Q: The target is human Target of Myb protein 1: GPLGSEQIGKLRSELEMVSGNVRVMSEMLTELVPTQAEPADLELLQELNRTCRAMQQRVLELIPQIANEQLTEELLIVNDNLNNVFLRHERFERFRTGQTTKA

The starting nanobody, numbered sequentially like the target, is: QVQLQESGGGLVQSGGSLRLSCAASRNIAFLREMGWYRQAPGNQRELVASINIYGNTNYVDSVKGRFTISRDIAENTVYLQMNSLNPEDTAVYYCKGVRVRGGREVDYWGKGTQVTVSS

A model of the two together, with the target as the first chain:
């Protein structure tokens, strides 16, 4: 059934938290040089990646359950942003570990 | 090395509001946690509010419902919105940032900003 106003508010607050974590990952990926990154920063990036992937799993589970059109659109946008940051992280890791065939 | 600079302190009447800002010299996305501490004369520095890298917040009981910590990652700034201030909130407020390097926590502190609440 349809979500009440309290449930919608809680979901939007959770989505804001997801978007914040995506922003943190994005800022780190922009600033870090893959071959020169400090171990502690790489560790934090890995933790954020795991956290964001767990958040994505919840987002994907919610999308088919939500009848609210506006909220569904918000979930899809957040999911797109998650996918984008994961692709950036995967490319960063390939370059850092030397698994790319060109510089 | 992260440099932290507080602003927004001052004199305010009881029941009033202030917004503290803490500008960081480096991208705060790399700080595991940021927070506000305060120290009144003759007392030890105590935690007021913190926000971790994931966005989770923590508050000391005496400020819950009155103070809100937030961050603007793009502006490398952390804020403390202080509402319903009372004279017991009078203190020097310090911004703290925590980074992990080589498996050890490294603390960075600002110089502090004075908040004075008159009755």
């Amino acid at each position: 059934g349809p979500l009440g106003s309290e449930q919608i508010g809680k979901l939007r607050s959770e989505l804001e938290m997801v978007s914040g974590n995506v922003r943190v990952m994005s800022e780190m990926l922009t600033e870090l040089v893959p071959t020169q990154a400090e171990p502690a920063d790489l560790e934090l990036l890995q933790e954020l990646n795991r956290t964001c992937r767990a958040m994505q799993q919840r987002v994907l589970e919610l999308i088919p359950q939500i009848a609210n059109e506006q909220l569904t659109e918000e979930l899809l946008i957040v999911n797109d942003n998650l996918n984008n940051v994961f692709l950036r992280h995967e490319r960063f890791e390939r370059f850092r570990t030397g698994q790319t065939t060109k510089a | 090395q992260v440099q932290l600079q507080e602003s927004g302190g001052g004199l305010v009447q009881s029941g009033g509001s202030l917004r503290l800002s803490c500008a960081a010299s480096r991208n705060i996305a790399f700080l595991r946690e940021m927070g506000w501490y305060r120290q009144a004369p003759g007392n030890q520095r105590e935690l007021v509010a913190s926000i971790n890298i994931y966005g989770n917040t923590n508050y000391v009981d005496s400020v819950k419902g009155r103070f809100t910590i937030s961050r603007d990652i793009a502006e490398n700034t952390v804020y403390l919105q202080m509402n319903s201030l009372n004279p017991e909130d009078t203190a020097v407020y310090y911004c703290k940032g925590v980074r992990v390097r080589g498996g050890r926590e490294v603390d960075y502190w600002g110089k502090g900003t004075q908040v004075t609440v008159s009755s």

A: All structures and binding outcomes here are computed predictions, not experimental measurements.

Q: Suppose the nanobody carries F30Y+G102P. Does it become a poorer binder?

A: Yes, a far poorer one in the prediction. F30 in CDR1 nestles against target M28, E31, L32 and D41, while G102 in CDR3 only grazes target A40. The variant has no reliable pose. Burying a hydroxyl may be costly, or proline may distort CDR3.

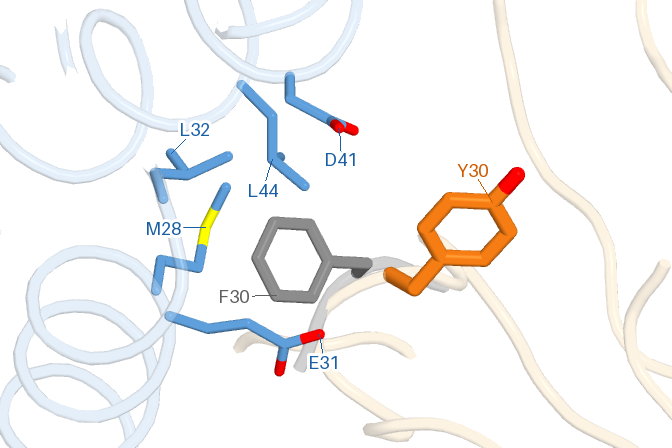
F30Y overlaid on the earlier pose near target M28, E31, L32 and D41, with the old side chain gray, the new one orange and target residues blue. The close-ups each come from a single predicted structure, whose polar contacts are dashed; the text follows the consensus of the predictions, so the two can differ.

Q: Good or bad for binding: V100L+G102D?

A: Neither; predicted binding is about the same. In CDR3, leucine skims target A40 just as valine does, and the aspartate finds no lasting partner. The starting design remains the current lead.

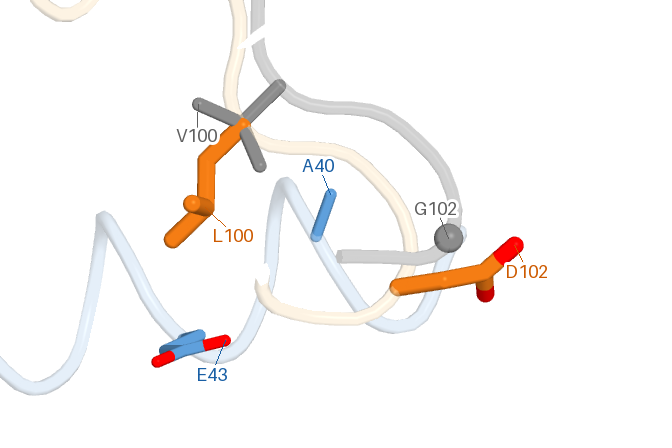
V100L+G102D near target A40 and E43.

Q: Relative to the current lead, is F30Y+Y54S tighter or looser?

A: Much looser, as modelled. Y54 in CDR2 hydrogen-bonds to target E47 and lies against target L48 and T51. Serine is probably too short to cover that surface, and tyrosine at 30 is again a suspect. With no dependable pose, the blame cannot be divided.

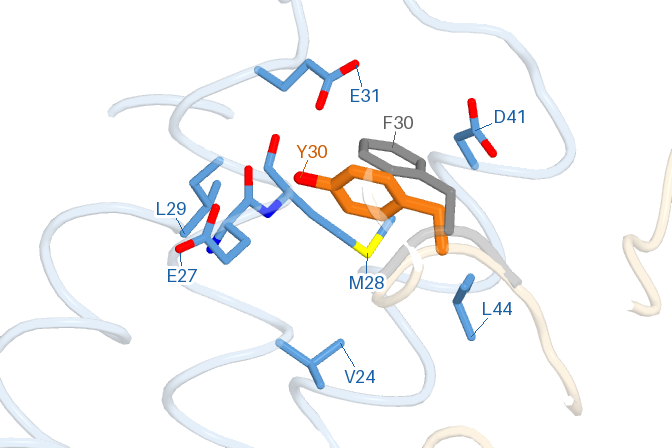
F30Y overlaid on the earlier pose near target M28, E31 and D41.

Q: After R32K+N56D, does binding go down?

A: Yes, predicted binding falls sharply. R32 in CDR1 only brushes target L44, as N56 in CDR2 does target M17. Such faint contacts do not explain the loss, and the variant cannot be placed with confidence.

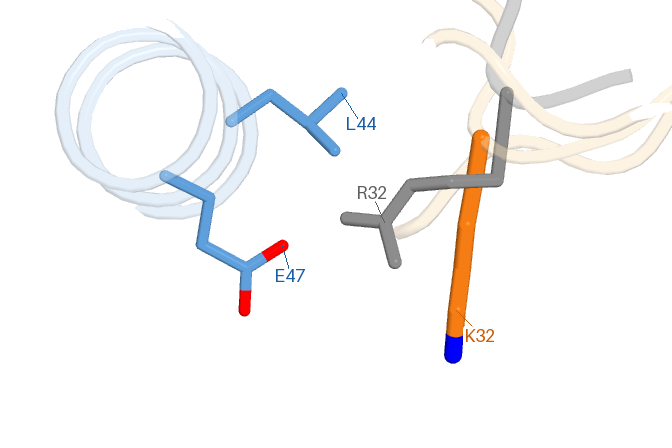
R32K near target L44 and E47.

Q: What happens to binding if we go with I53V?

A: It is predicted to improve, and this becomes the current lead. Either CDR2 residue rests on target V24 and L44. Valine keeps the branched hydrophobic shape with one carbon fewer, which may let the loop settle more comfortably against the helices.

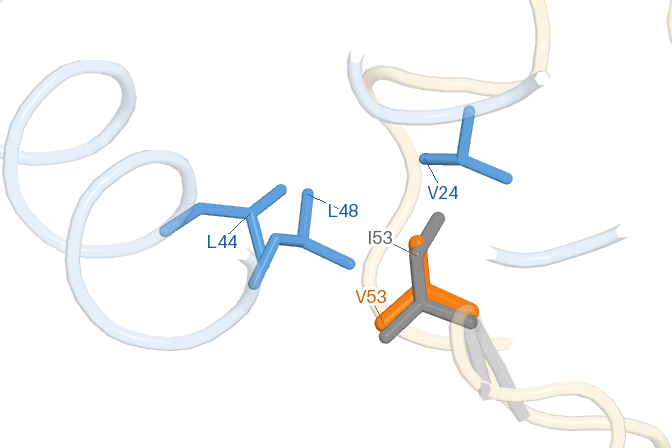
I53V near target V24, L44 and L48.

Q: What's the binding verdict on R32M+R101Y?

A: Unfavorable: much weaker predicted binding. In the current lead, R32 now leans on target L44 and forms a salt bridge with target E47, while R101 in CDR3 pairs with target E38. The variant's pose is uncertain, but losing two positive charges opposite acidic residues is a plausible cause.

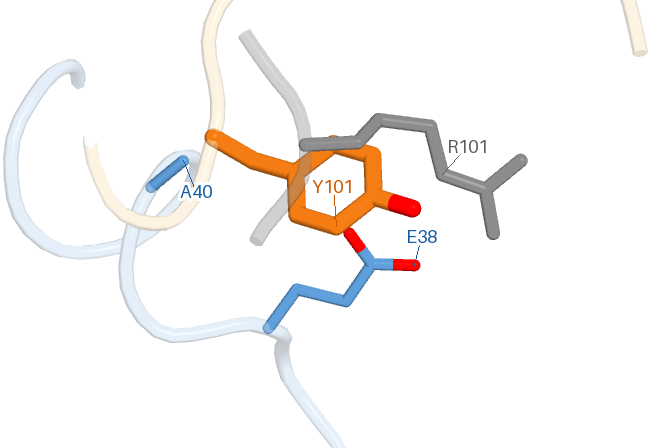
R101Y overlaid on the earlier pose near target E38 and A40.

Q: Suppose V53M+R101N were present. Would the nanobody bind more poorly?

A: Yes, it is expected to bind far more poorly. Methionine may be too long for valine's spot against target V24 and L44, and asparagine cannot keep the salt bridge to target E38. No trustworthy pose emerges to distinguish these explanations.

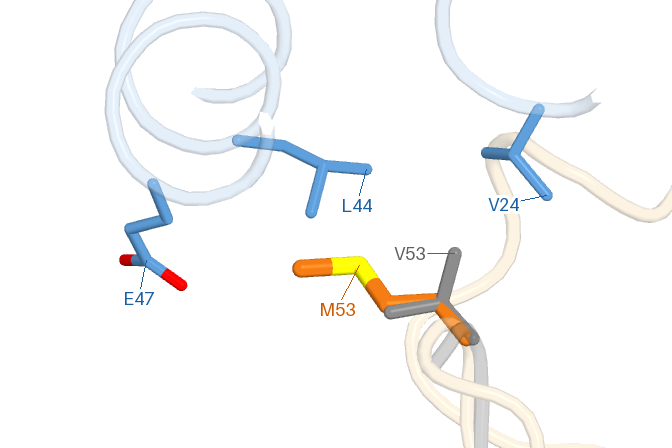
V53M overlaid on the earlier pose near target V24, L44 and E47.

Q: Is R26K+R32T good or bad for binding?

A: Very bad, by the prediction, which finds no convincing pose. R26 in CDR1 forms a salt bridge with target E31, and lysine at least retains the charge. Threonine at 32 gives up both the charge facing target E47 and the long chain resting on target L44, so it seems the likelier culprit.

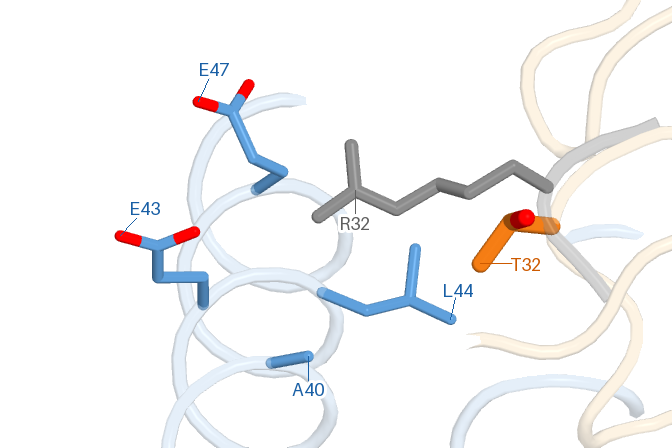
R32T near target A40, E43, L44 and E47.

Q: Does R26K+Y54F bind more tightly or more loosely than the current lead?

A: More tightly in the prediction, and both mutations carry forward. F54 gives up tyrosine's hydrogen bond to target E47 but sits against target E47 and L48, keeping a backbone hydrogen bond to target N21. K26 loses the bridge to target E31 and has no stable contact. The ring at 54 may therefore matter more than the hydroxyl, though neither mutation can be credited alone.

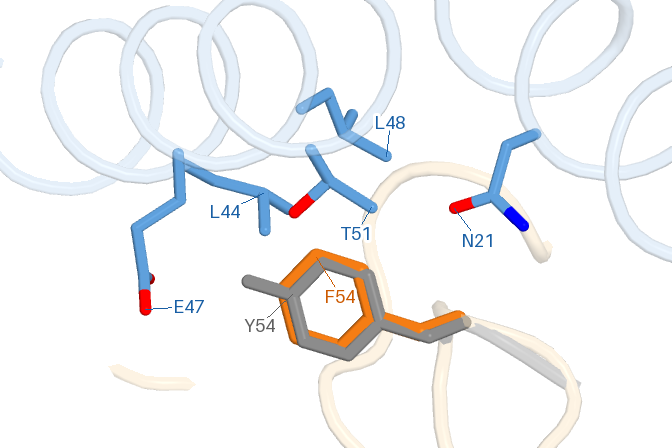
Y54F near target N21, E47, L48 and T51.

Q: With V53I+F54Y, does binding drop?

A: Yes, computed binding drops steeply. Both CDR2 positions return to their starting residues. I53 still meets target V24 and L44, and Y54 regains its hydrogen bond to target E47, so the contacts do not explain the loss. An extra hydrogen bond is no guarantee of improvement, since polar groups must shed water to form it.

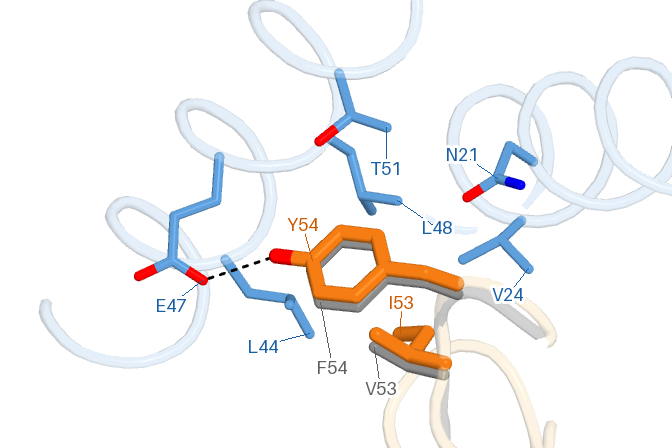
V53I+F54Y near target N21, V24, L44, E47 and L48.

Q: What does F54L do to binding?

A: Predicted binding gets much weaker. Leucine still contacts target E47 and L48, but the backbone hydrogen bond to target N21 disappears. Hydrophobicity alone seems insufficient here; the flat ring may hold the loop where that bond can form.

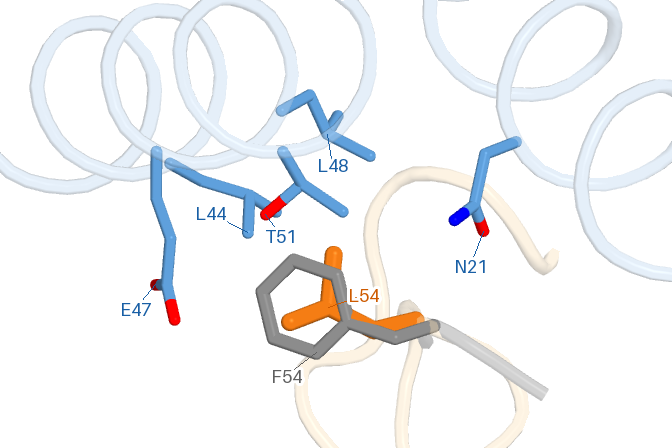
F54L near target N21, E47, L48 and T51.

Q: What's the verdict on N27K+R32V?

A: Strongly unfavorable for predicted binding, with no reliable placement. N27 in CDR1 hydrogen-bonds to target E27 and E31. Lysine suits their charge but may not fit that geometry, while valine at 32 cannot bridge to target E47. Either could contribute.

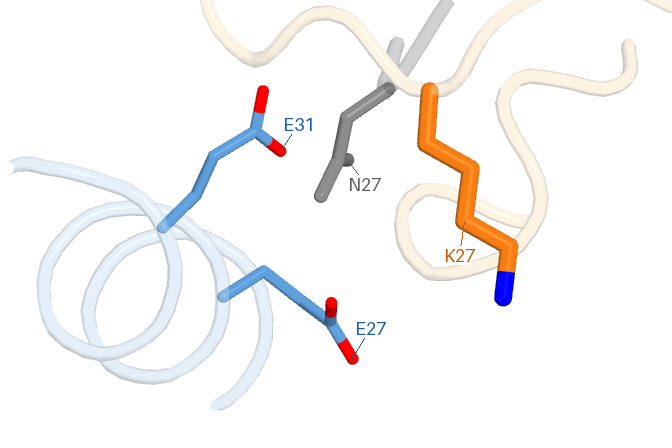
N27K overlaid on the earlier pose near target E27 and E31.

Q: Suppose we introduce A29L+R32L. Is that a poorer binder?

A: Yes, a much poorer one as modelled. A29 in CDR1 sits against target V24, where leucine may be too bulky. Leucine at 32 could suit target L44 but offers no charge to target E47. Both ideas are tentative because the variant's pose is unresolved.

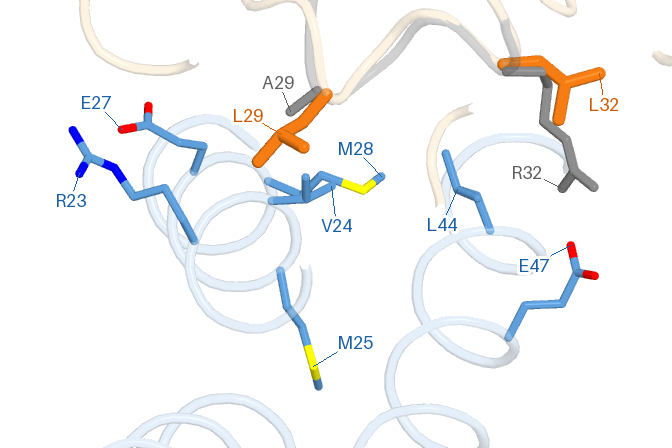
A29L+R32L overlaid on the earlier pose near target V24, M28, L44 and E47.

Q: Good or bad: R32S+V100L?

A: Bad, with a large predicted loss. S32 makes no persistent contact, forfeiting arginine's hold on target L44 and E47. V100 rests on target A40 in the current lead, whereas L100 hardly reaches it. Since V100L appears in an earlier neutral pair, serine is the stronger suspect.

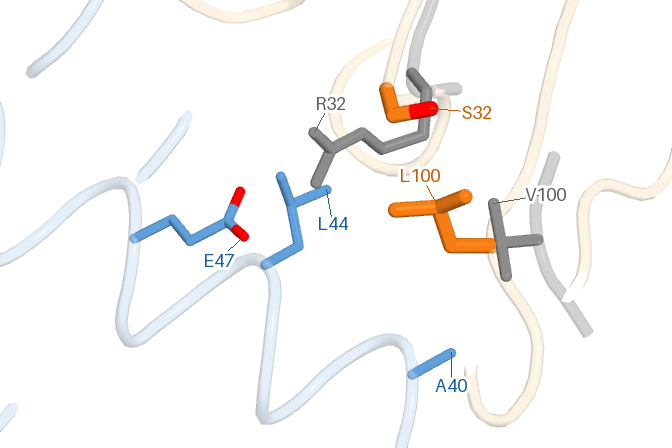
R32S+V100L near target A40, L44 and E47.

Q: Compared with the current lead, is R32M+N56D tighter or looser?

A: Far looser in the prediction, and without a credible pose. Methionine mimics arginine's greasy stem but lacks the charge that pairs with target E47. N56 only skims target M17, yet aspartate there adds negative charge that this acidic site may repel.

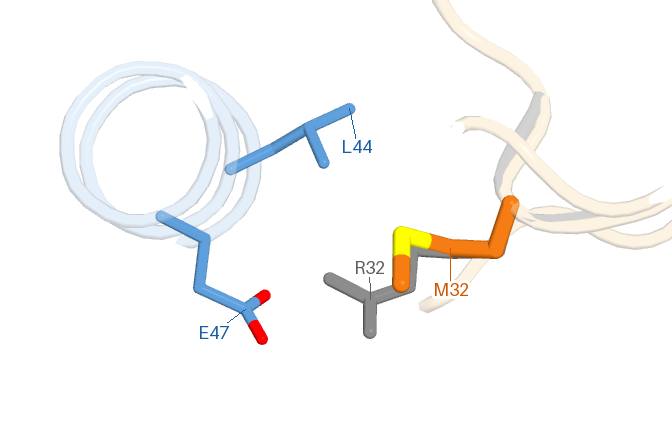
R32M overlaid on the earlier pose near target L44 and E47.

Q: After V100I+G102D, does binding go down?

A: No, it is predicted to go up, and the pair joins the current lead. I100 lies against target A40, as valine does, and D102 has no steady partner. Isoleucine may cover that alanine better while keeping valine's branching near the backbone. However, the contacts show no clear cause, and neither mutation is tested alone.

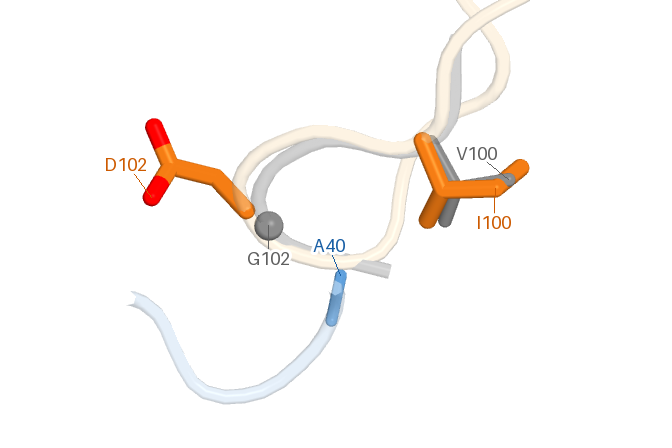
V100I+G102D near target A40.

Q: What happens if we go with F30M+R99W?

A: Modelled binding weakens greatly, and no pose is dependable. A flexible chain replaces the ring that meets target M28, E31, L32 and D41. In CDR3, bulky neutral tryptophan replaces the arginine paired with target D41. Either loss could be responsible.

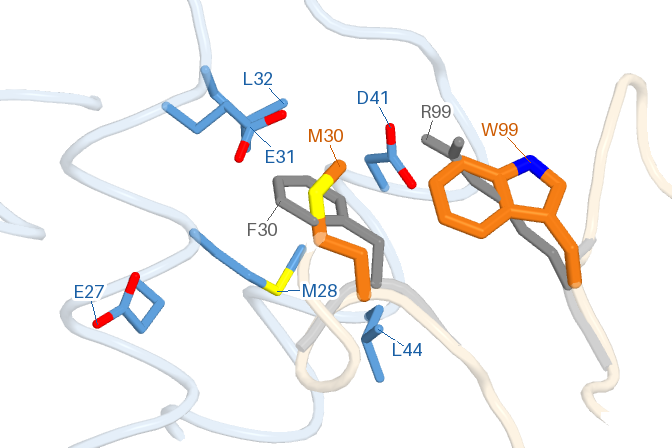
F30M+R99W overlaid on the earlier pose near target M28, E31, L32 and D41.

Q: What's the binding verdict on F30L+R101P?

A: Unfavorable: far weaker computed binding. Of the ring's partners, L30 keeps only target L32, and P101 trades the salt bridge to target E38 for a glancing contact with target A40. Elsewhere, nanobody N27 loses target E31, nanobody V53 loses target V24, and framework I73 gains target E27. This suggests that the whole nanobody shifts.

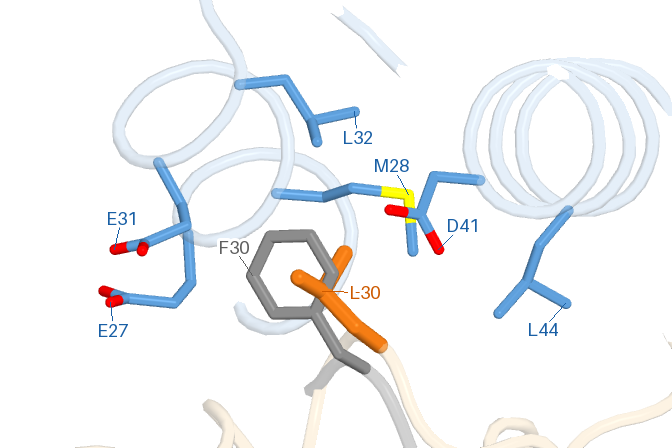
F30L near target M28, E31, L32 and D41.

Q: Suppose N27L were present. Would binding be poorer?

A: No, it is predicted to be about as good, and the current lead stays. Leucine gives up the hydrogen bonds to target E27 and E31 and rests against the latter instead. Those bonds seem replaceable, perhaps because the new packing compensates.

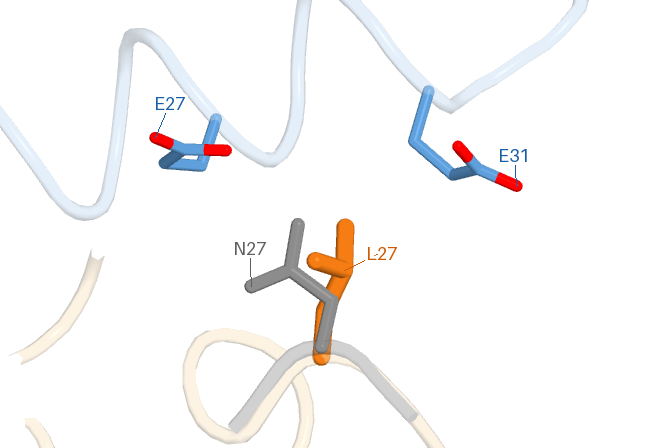
N27L near target E27 and E31.

Q: Which design is best overall?

A: The one carrying R26K+I53V+Y54F+V100I+G102D. It is predicted to bind far better than the start, with a confidently modelled interface.

Its sequence is: QVQLQESGGGLVQSGGSLRLSCAASKNIAFLREMGWYRQAPGNQRELVASINVFGNTNYVDSVKGRFTISRDIAENTVYLQMNSLNPEDTAVYYCKGVRIRDGREVDYWGKGTQVTVSS

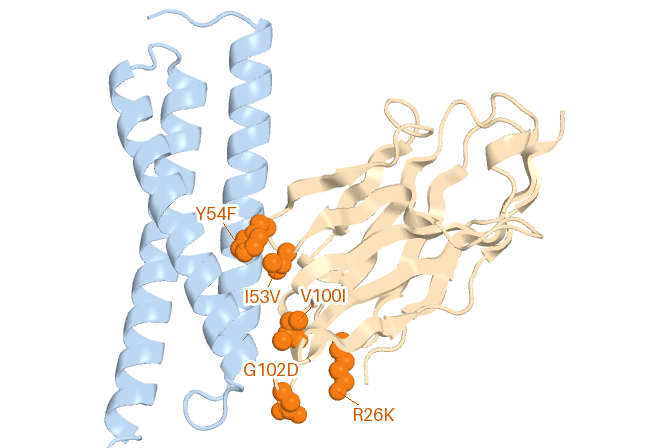
The final complex, with the target pale blue, the nanobody pale orange and side chains that differ from the start as orange spheres.

Q: What does this target want from a binder?

A: The predictions favor a closely fitted hydrophobic core. Nanobody F30 lays a ring against target M28 and L32, compact V53 meets target V24 and L44, and F54 covers target E47, L48 and T51 while its backbone bonds to target N21. Nanobody A29 and I73 add packing around target V24, and I100 does so on target A40.

Around that core, they favor arginines facing acids: nanobody R32 with target E47, R99 with target D41, and R101 with target E38. Nanobody positions 26, 27 and 102 appear more forgiving.

They argue against leucine at nanobody position 54 and prefer valine to larger side chains at 53. Every variant replacing nanobody F30 or one of those three arginines also fares far worse. Each of those variants carries a second mutation, so the evidence is indirect, but the predictions favor keeping that ring and those charges.